Side-chain replacements in a minibinder against a DUF1871 protein

The site on the DUF1871 domain-containing protein from Botrimarina mediterranea poses a problem of mixed chemistry. Hydrophobic side chains, acidic groups and exposed backbone lie close together, largely on loops, and any polar group that a binder buries needs a partner in place of water. The binder here is a 92-residue helical miniprotein. All structures and effects on binding described below are computed predictions, not laboratory measurements.

Target sequence: MRRVTGPQIEMVRPVLNKWDPIGVSQYVADEYDAYIADVVSLLLDGRSRDEIAAYLYRLGTEQIGLSGDQDRCLAAADKLLALDLPTEEY

Starting binder sequence: SKKRRRRFRKLINRILDKMVKEVKKDPELRKYKDDIERAAKKVAKSKSDEELKKALDDLMEIFKKLGFEKSVPYLLLKKLRERFDEFEEEEQ

Predicted structure:
């Protein structure tokens, strides 16, 4: 398991909160925090837009219990890929 | 369908668990945690959509009667209630 730094957490959390498939991030900021480490790993491993979106889709359907929303997951993947994610050398 | 209903039950349990956690964090609300947890268990154990709807409305009423309609736990339940209405419309 790759270590996730505080700066990485703080950059990814807002994107996951905007993705917000449940619709509760305006009330609770930590709903999706359990998934940040996996998302950081996908980004650092150089995964594609489609691979990241597929992870989010499985997360929403299998872990959270929603029907799934591919367009929402693709939009979130685009935002995640646009992040200038700091490495440990930062 | 059975698959959609199973998914919705997962969502119910997830929101209920988050709601209870938020009650326990709030100094004013945690005084009522046993009553709230008891009512939340009735939602989780409901056997029909009609029973679920009633149990959820009863749970939300606890917050309304105590004056906690602006609290995070209540707003989570309000979101769940909206998702239940959407679920019912899709079944028709």
């Amino acid at each position: 398991m790759r270590r996730v730094t505080g700066p990485q957490i703080e950059m990814v959390r807002p994107v996951l909160n905007k993705w917000d498939p449940i619709g509760v991030s305006q009330y609770v900021a930590d709903e999706y925090d359990a998934y940040i480490a996996d998302v950081v790993s996908l980004l650092l491993d150089g995964r594609s837009r489609d691979e990241i979106a597929a992870y989010l889709y499985r997360l929403g359907t299998e872990q959270i219990g929603l029907s799934g929303d591919q367009d929402r997951c693709l939009a979130a993947a685009d935002k995640l890929l646009a992040l200038d994610l700091p490495t440990e050398e930062y | 369908s059975k698959k959609r209903r199973r998914r919705f039950r997962k969502l119910i349990n997830r929101i209920l668990d988050k709601m209870v956690k938020e009650v326990k964090k709030d100094p004013e609300l945690r005084k009522y945690k046993d009553d709230i947890e008891r009512a939340a268990k009735k939602v989780a154990k409901s056997k029909s959509d009609e029973e679920l709807k009633k149990a959820l409305d009863d749970l939300m009423e606890i917050f309304k009667k105590l004056g906690f309609e602006k609290s995070v736990p209540y707003l989570l339940l309000k979101k769940l209630r909206e998702r239940f209405d959407e679920f019912e419309e899709e079944e028709q």

The binder initially engages through helices 1 and 4. On helix 1, L11 and I15 lie against target I22, while R14 and K18 reach the acidic patch formed by target D30 and E31. Helix 4 follows the target loop from P21 to Y27. Each design below makes replacements in the binder sequence of the running best and is compared with it.

The first design, with K18R and L75M, is a far better predicted binder than the start. On helix 1, R18 keeps the lysine's salt bridges to target D30 and E31 and its contact with V28. On helix 4, M75 meets target Y27 as leucine did. Arginine may span the carboxylates better, and flexible methionine may fit the ring better, but the unchanged contacts do not settle the cause. Both replacements are carried forward.

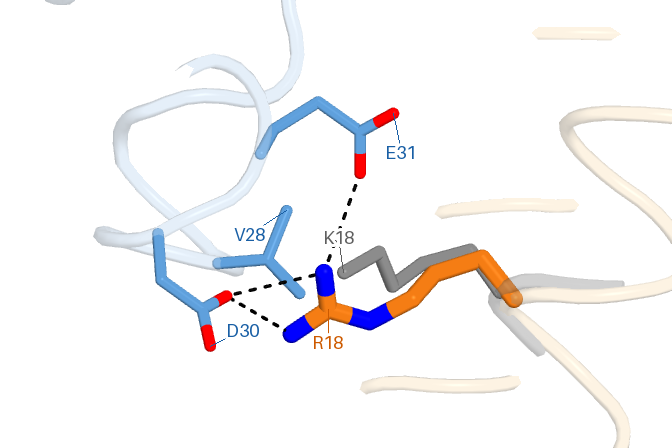
Binder K18R beside target V28, D30 and E31, with the old side chain in gray, the new one in orange and target residues in blue. These views use one predicted model apiece and draw its polar contacts as dashes; some don't hold up in repeat predictions, and the text doesn't count them.

With R14E, L76M and R83I, predicted affinity is far lower, and no reliable complex emerges. Binder R14 had formed a salt bridge with target E31 and a hydrogen bond with Y35, so glutamate there probably brings like charges together. On helix 4, the changes to L76, which touched target V24, and R83, which bonded to the target backbone, may also contribute.

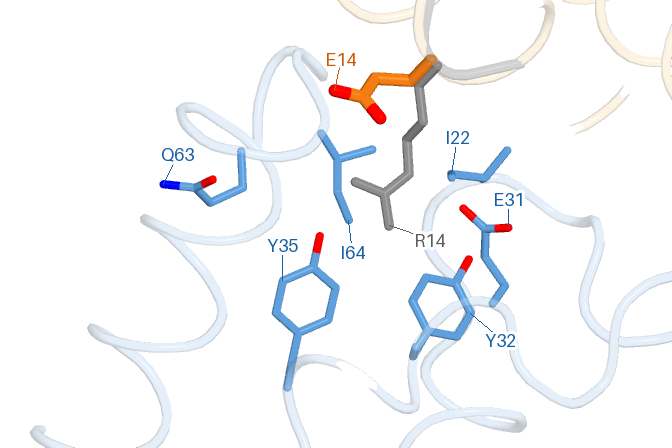
Binder R14E among target I22, E31, Y35 and I64.

Combining F68Q, R83H and E91L is expected to enhance affinity. Binder R83 had hydrogen-bonded to the backbone of target P21 and I22. Histidine keeps the I22 bond and also rests against target I22 and L66, suggesting that a compact polar ring suits this hydrophobic edge. Binder positions 68 and 91 make no lasting contact before or after. Elsewhere, binder R4 gains target G65 and S67, while binder E22 leaves target V28. All three replacements enter the running best.

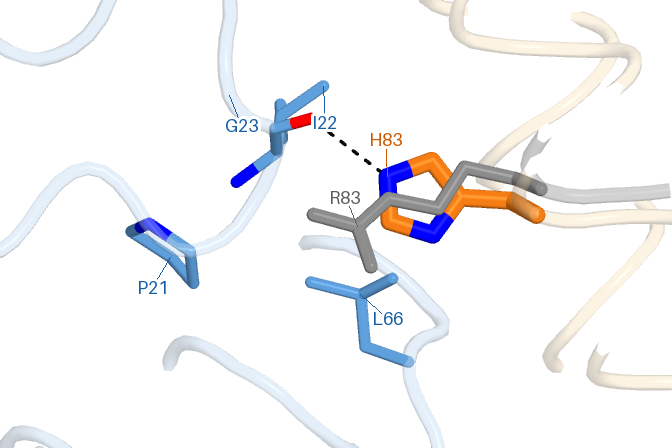
Binder R83H beside target P21, I22, G23 and L66.

The design carrying K10N, K79A and E90I is a much poorer predicted binder. Position 10 on helix 1 loses its hydrogen bond to the backbone of target E62, and position 90 on helix 4 loses its bond to target S67. Binder K79 had lain along target G23 and V24, which the short alanine only grazes. Any of these losses could matter.

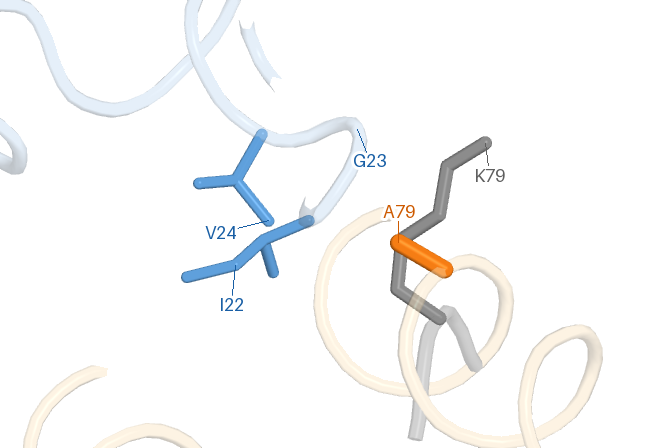
Binder K79A beside target I22, G23 and V24.

Together, L11K, E22L and L76R are expected to reduce affinity sharply, and the binder's placement becomes uncertain. Binder L11 had nestled among target I22, I64, G65 and L66, and binder L76 against target V24 and V28, whereas position 22 had no stable contact. Burying charges on these hydrophobic surfaces is the likely cost.

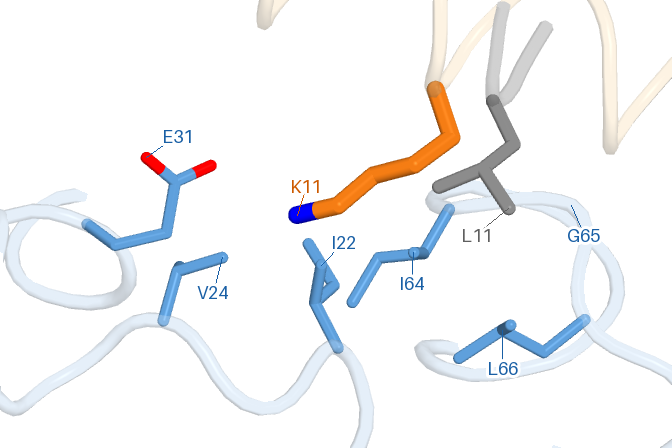
Binder L11K, laid onto the earlier design's pose, among target I22, I64, G65 and L66.

Predicted affinity is also far lower with R4M and K79L. Methionine on helix 1 gives up the arginine's hydrogen bond to the backbone of target G65 and its contact with S67. Binder L79 touches target I22 and V24 instead of G23 and V24, while binder H83 stops packing against target I22 and L66. The branched leucine may crowd the histidine, though its effect is not isolated.

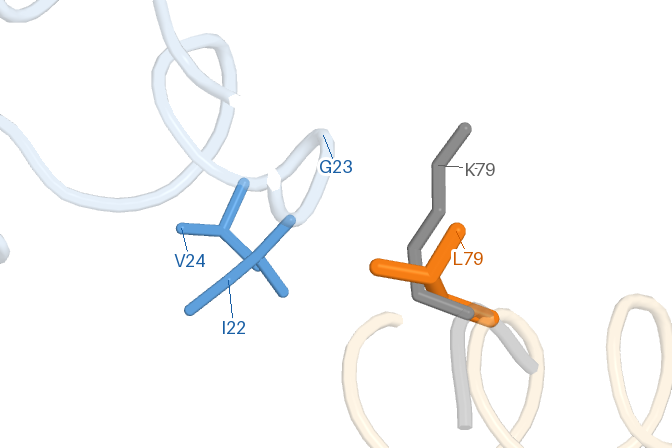
Binder K79L beside target I22, G23 and V24.

The replacements R7N, R14Y and H83L give a far poorer predicted binder. Binder Y14 still hydrogen-bonds to target E31 and Y35, but a neutral phenol cannot supply the salt bridge. Binder N7 no longer reaches target T61, and binder L83 only brushes target I22, without the backbone bond. Binder L11 also loses target I22 and I64, suggesting a wider loosening.

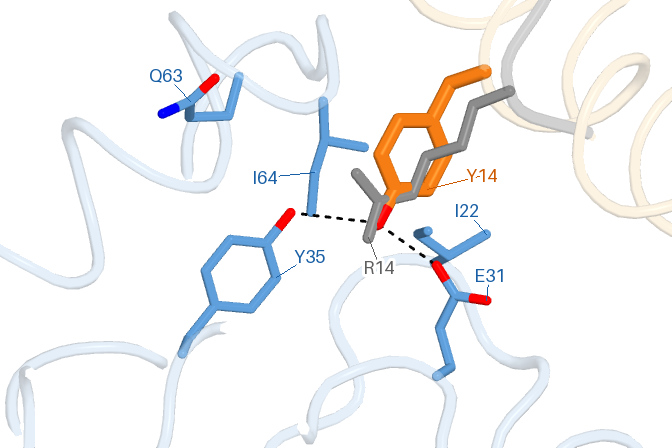
Binder R14Y among target I22, E31, Y35 and I64.

Pairing F8M with R18S is expected to reduce affinity greatly, and leaves no dependable bound structure. Binder F8 had only skimmed target G65. The likelier cause is therefore serine at position 18, which is uncharged and too short to reproduce the arginine's salt bridges with target D30 and E31.

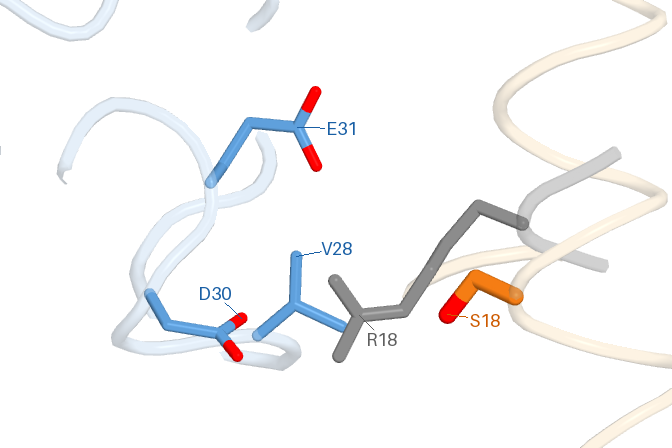
Binder R18S, laid onto the earlier design's pose, beside target V28, D30 and E31.

With R14W and R18H, predicted affinity is much lower, and the complex cannot be modelled with confidence. Both arginines had paired with target E31, and the one at position 18 also with target D30. Tryptophan is neutral and histidine mostly so, which probably leaves the acidic patch without a countercharge.

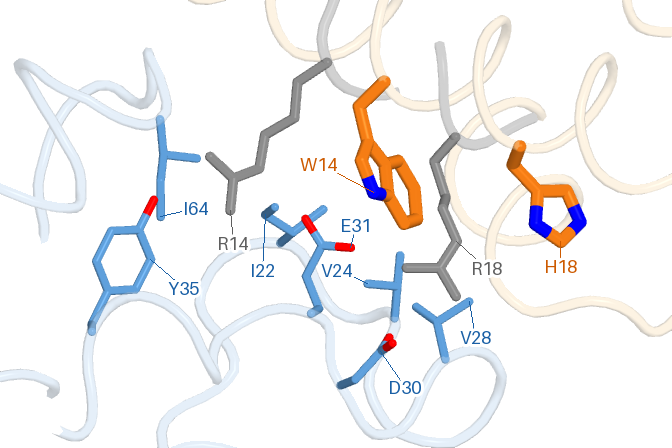
Binder R14W and R18H, laid onto the earlier design's pose, near target V28, D30, E31 and Y35.

The design with R5F and M75P is a far poorer predicted binder, with no settled position on the target. Binder R5 had no persistent contact, while M75 lay against target Y27. Proline lacks the backbone amide hydrogen that a helix uses, so it may distort helix 4 as well as remove that packing.

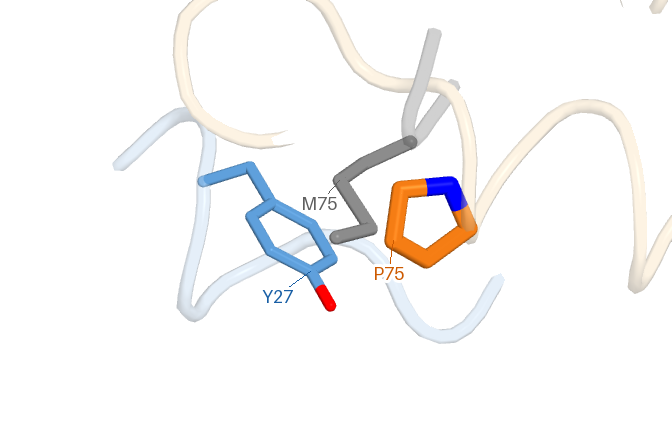
Binder M75P, laid onto the earlier design's pose, beside target Y27.

Introducing E22K and M75S likewise makes predicted affinity far lower and the binding geometry uncertain. Binder E22 had no stable partner on the target, which points toward position 75. Small, polar serine would cover little of target Y27, so the methionine side chain itself probably matters, although the charge reversal at binder position 22 cannot be excluded.

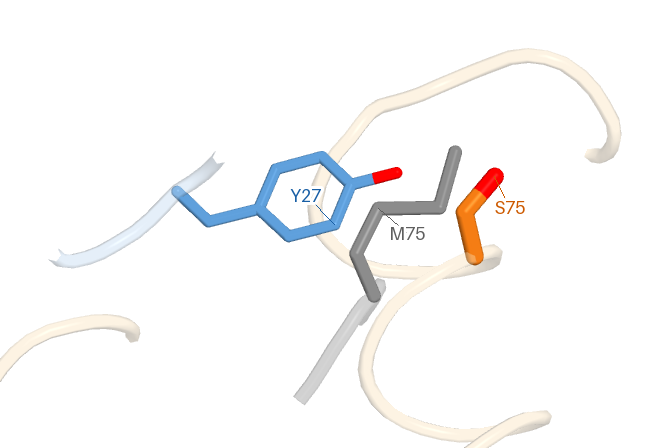
Binder M75S beside target Y27.

The pair R7L and E22D is expected to reduce affinity substantially, and yields no trustworthy complex. On helix 1, R7 had stretched across target T61 and G65, and leucine may lack the reach or polarity for that surface. Aspartate at binder position 22 keeps the charge but is less favorable in a helix. The contacts alone do not explain so large a loss.

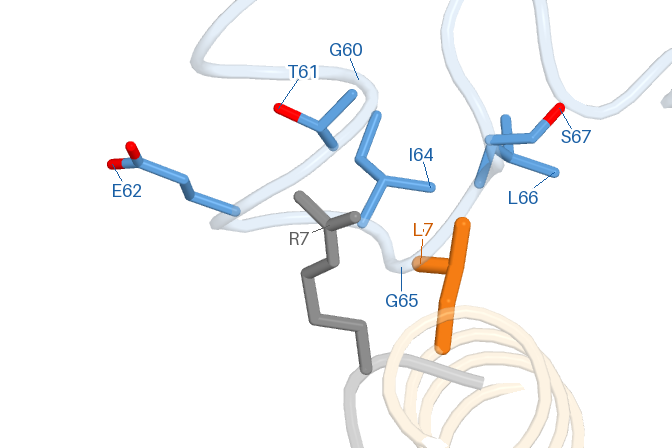
Binder R7L, laid onto the earlier design's pose, near target T61, E62 and G65.

Making K10H, L11I and R14K produces a much poorer predicted binder whose placement is unresolved. Histidine may not reach the backbone of target E62 as lysine did. Isoleucine branches nearer the backbone than leucine and may fit poorly by target I64 and G65. Lysine at position 14 keeps the charge but lacks the broad guanidinium group suited to linking target E31 and Y35.

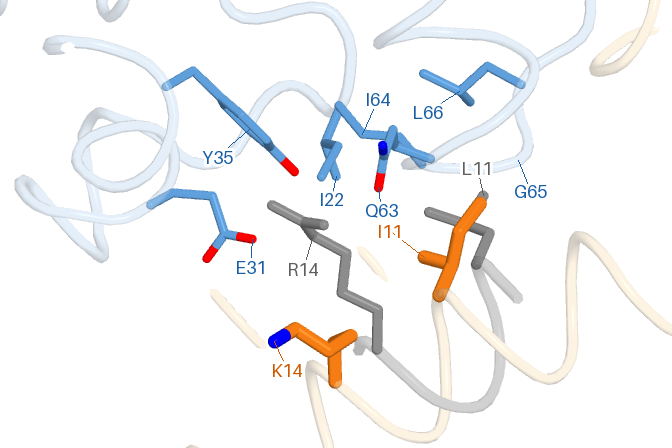
Binder L11I and R14K, laid onto the earlier design's pose, among target I22, E31, Y35, I64 and L66.

With Y32H, A39G and L76F, predicted affinity is higher. Binder positions 32 and 39, on helix 2, make no sustained target contact in either form. On helix 4, F76 meets target V24 and V28 just as leucine did. The larger ring may cover these valines more fully, though an indirect effect from helix 2 is possible. This design becomes the running best.

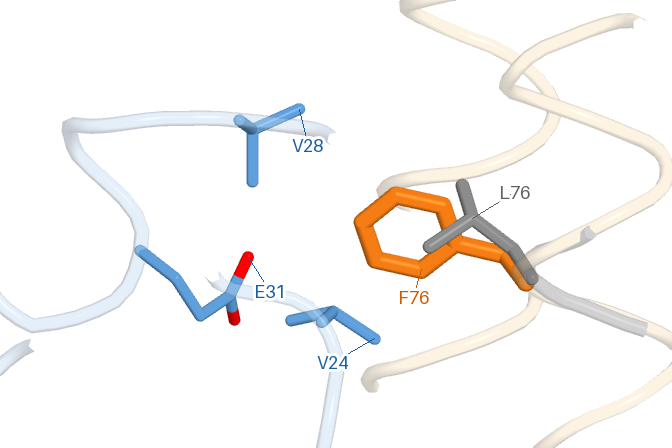
Binder L76F beside target V24, V28 and E31.

The combination of R4Q, L11Q and R14Y is expected to reduce affinity greatly. Binder Q4 lets go of target G65 and S67. Binder Q11 hydrogen-bonds to the backbone of target G65 but loses the hydrophobic I22 and I64. Binder Y14 bonds to target E31, without the salt bridge or the link to Y35, and binder R18 loses target V28 and D30. Neutral hydrogen bonds appear to be a poor exchange for packing and charge pairing here.

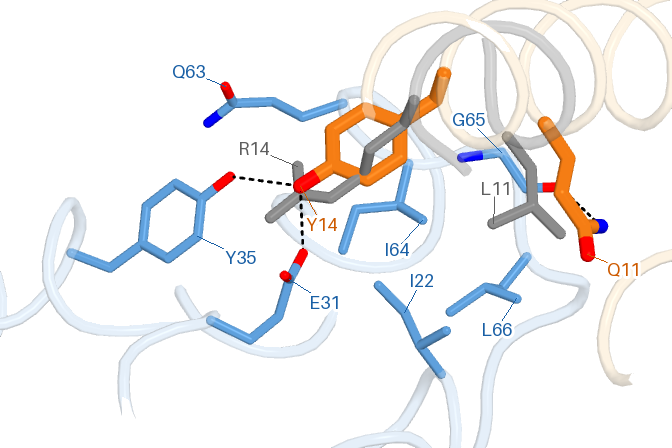
Binder R14Y and L11Q among target I22, E31, Y35, I64, G65 and L66.

The design bearing R4V, R18L and K79N is a far poorer predicted binder. Binder L18 lies against target V24 and V28 but cannot form salt bridges with D30 and E31. Binder V4 loses target G65 and S67, and binder N79 trades its packing for a hydrogen bond to the backbone of target I22. Binder R14 also withdraws from target I22 and I64. The new contacts apparently do not offset these losses.

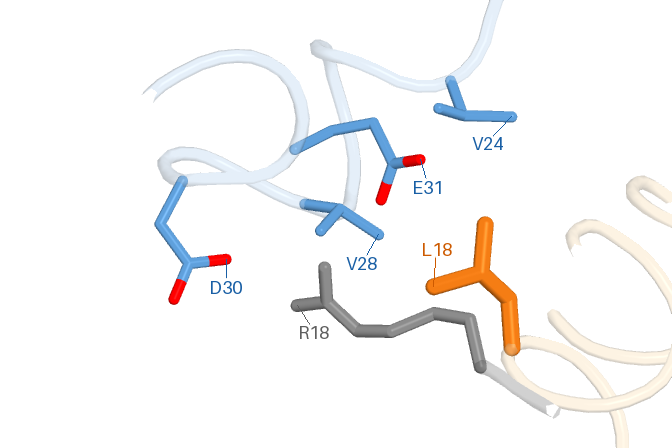
Binder R18L beside target V24, V28, D30 and E31.

The best design overall carries K18R, Y32H, A39G, F68Q, L75M, L76F, R83H and E91L. It is a far better predicted binder than the start, and its interface is modelled with confidence.

Final binder sequence: SKKRRRRFRKLINRILDRMVKEVKKDPELRKHKDDIERGAKKVAKSKSDEELKKALDDLMEIFKKLGQEKSVPYMFLKKLREHFDEFEEELQ

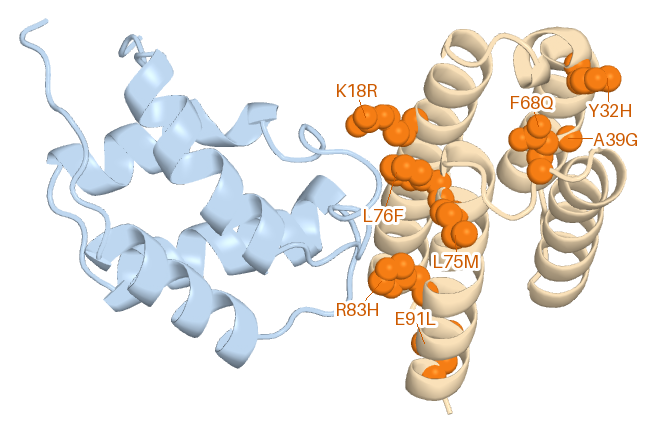
The final complex, with the target in pale blue, the binder in pale orange and side chains that differ from the start as orange spheres.

Because replacements were always made in groups, preferences at single positions remain inferences. On binder helix 1, the predictions favor arginine at 14, facing target E31 and Y35, and at 18, facing target D30 and E31. They favor leucine at 11, among target I22, I64 and L66, and long basic side chains at 4, 7 and 10, along the target stretch from T61 to S67. On helix 4, they favor methionine at 75 against target Y27, phenylalanine at 76 over target V24 and V28, lysine at 79 along target G23 and V24, and histidine at 83, which both packs against target I22 and bonds to its backbone.

The predictions disfavor designs that remove either central arginine, put charge on binder positions 11 or 76, or swap the leucine at 11 for a polar or differently branched residue. They also disfavor proline or serine at 75, purely hydrophobic residues at 83, and shorter neutral side chains in place of the basic ones at 4, 7, 10 and 79.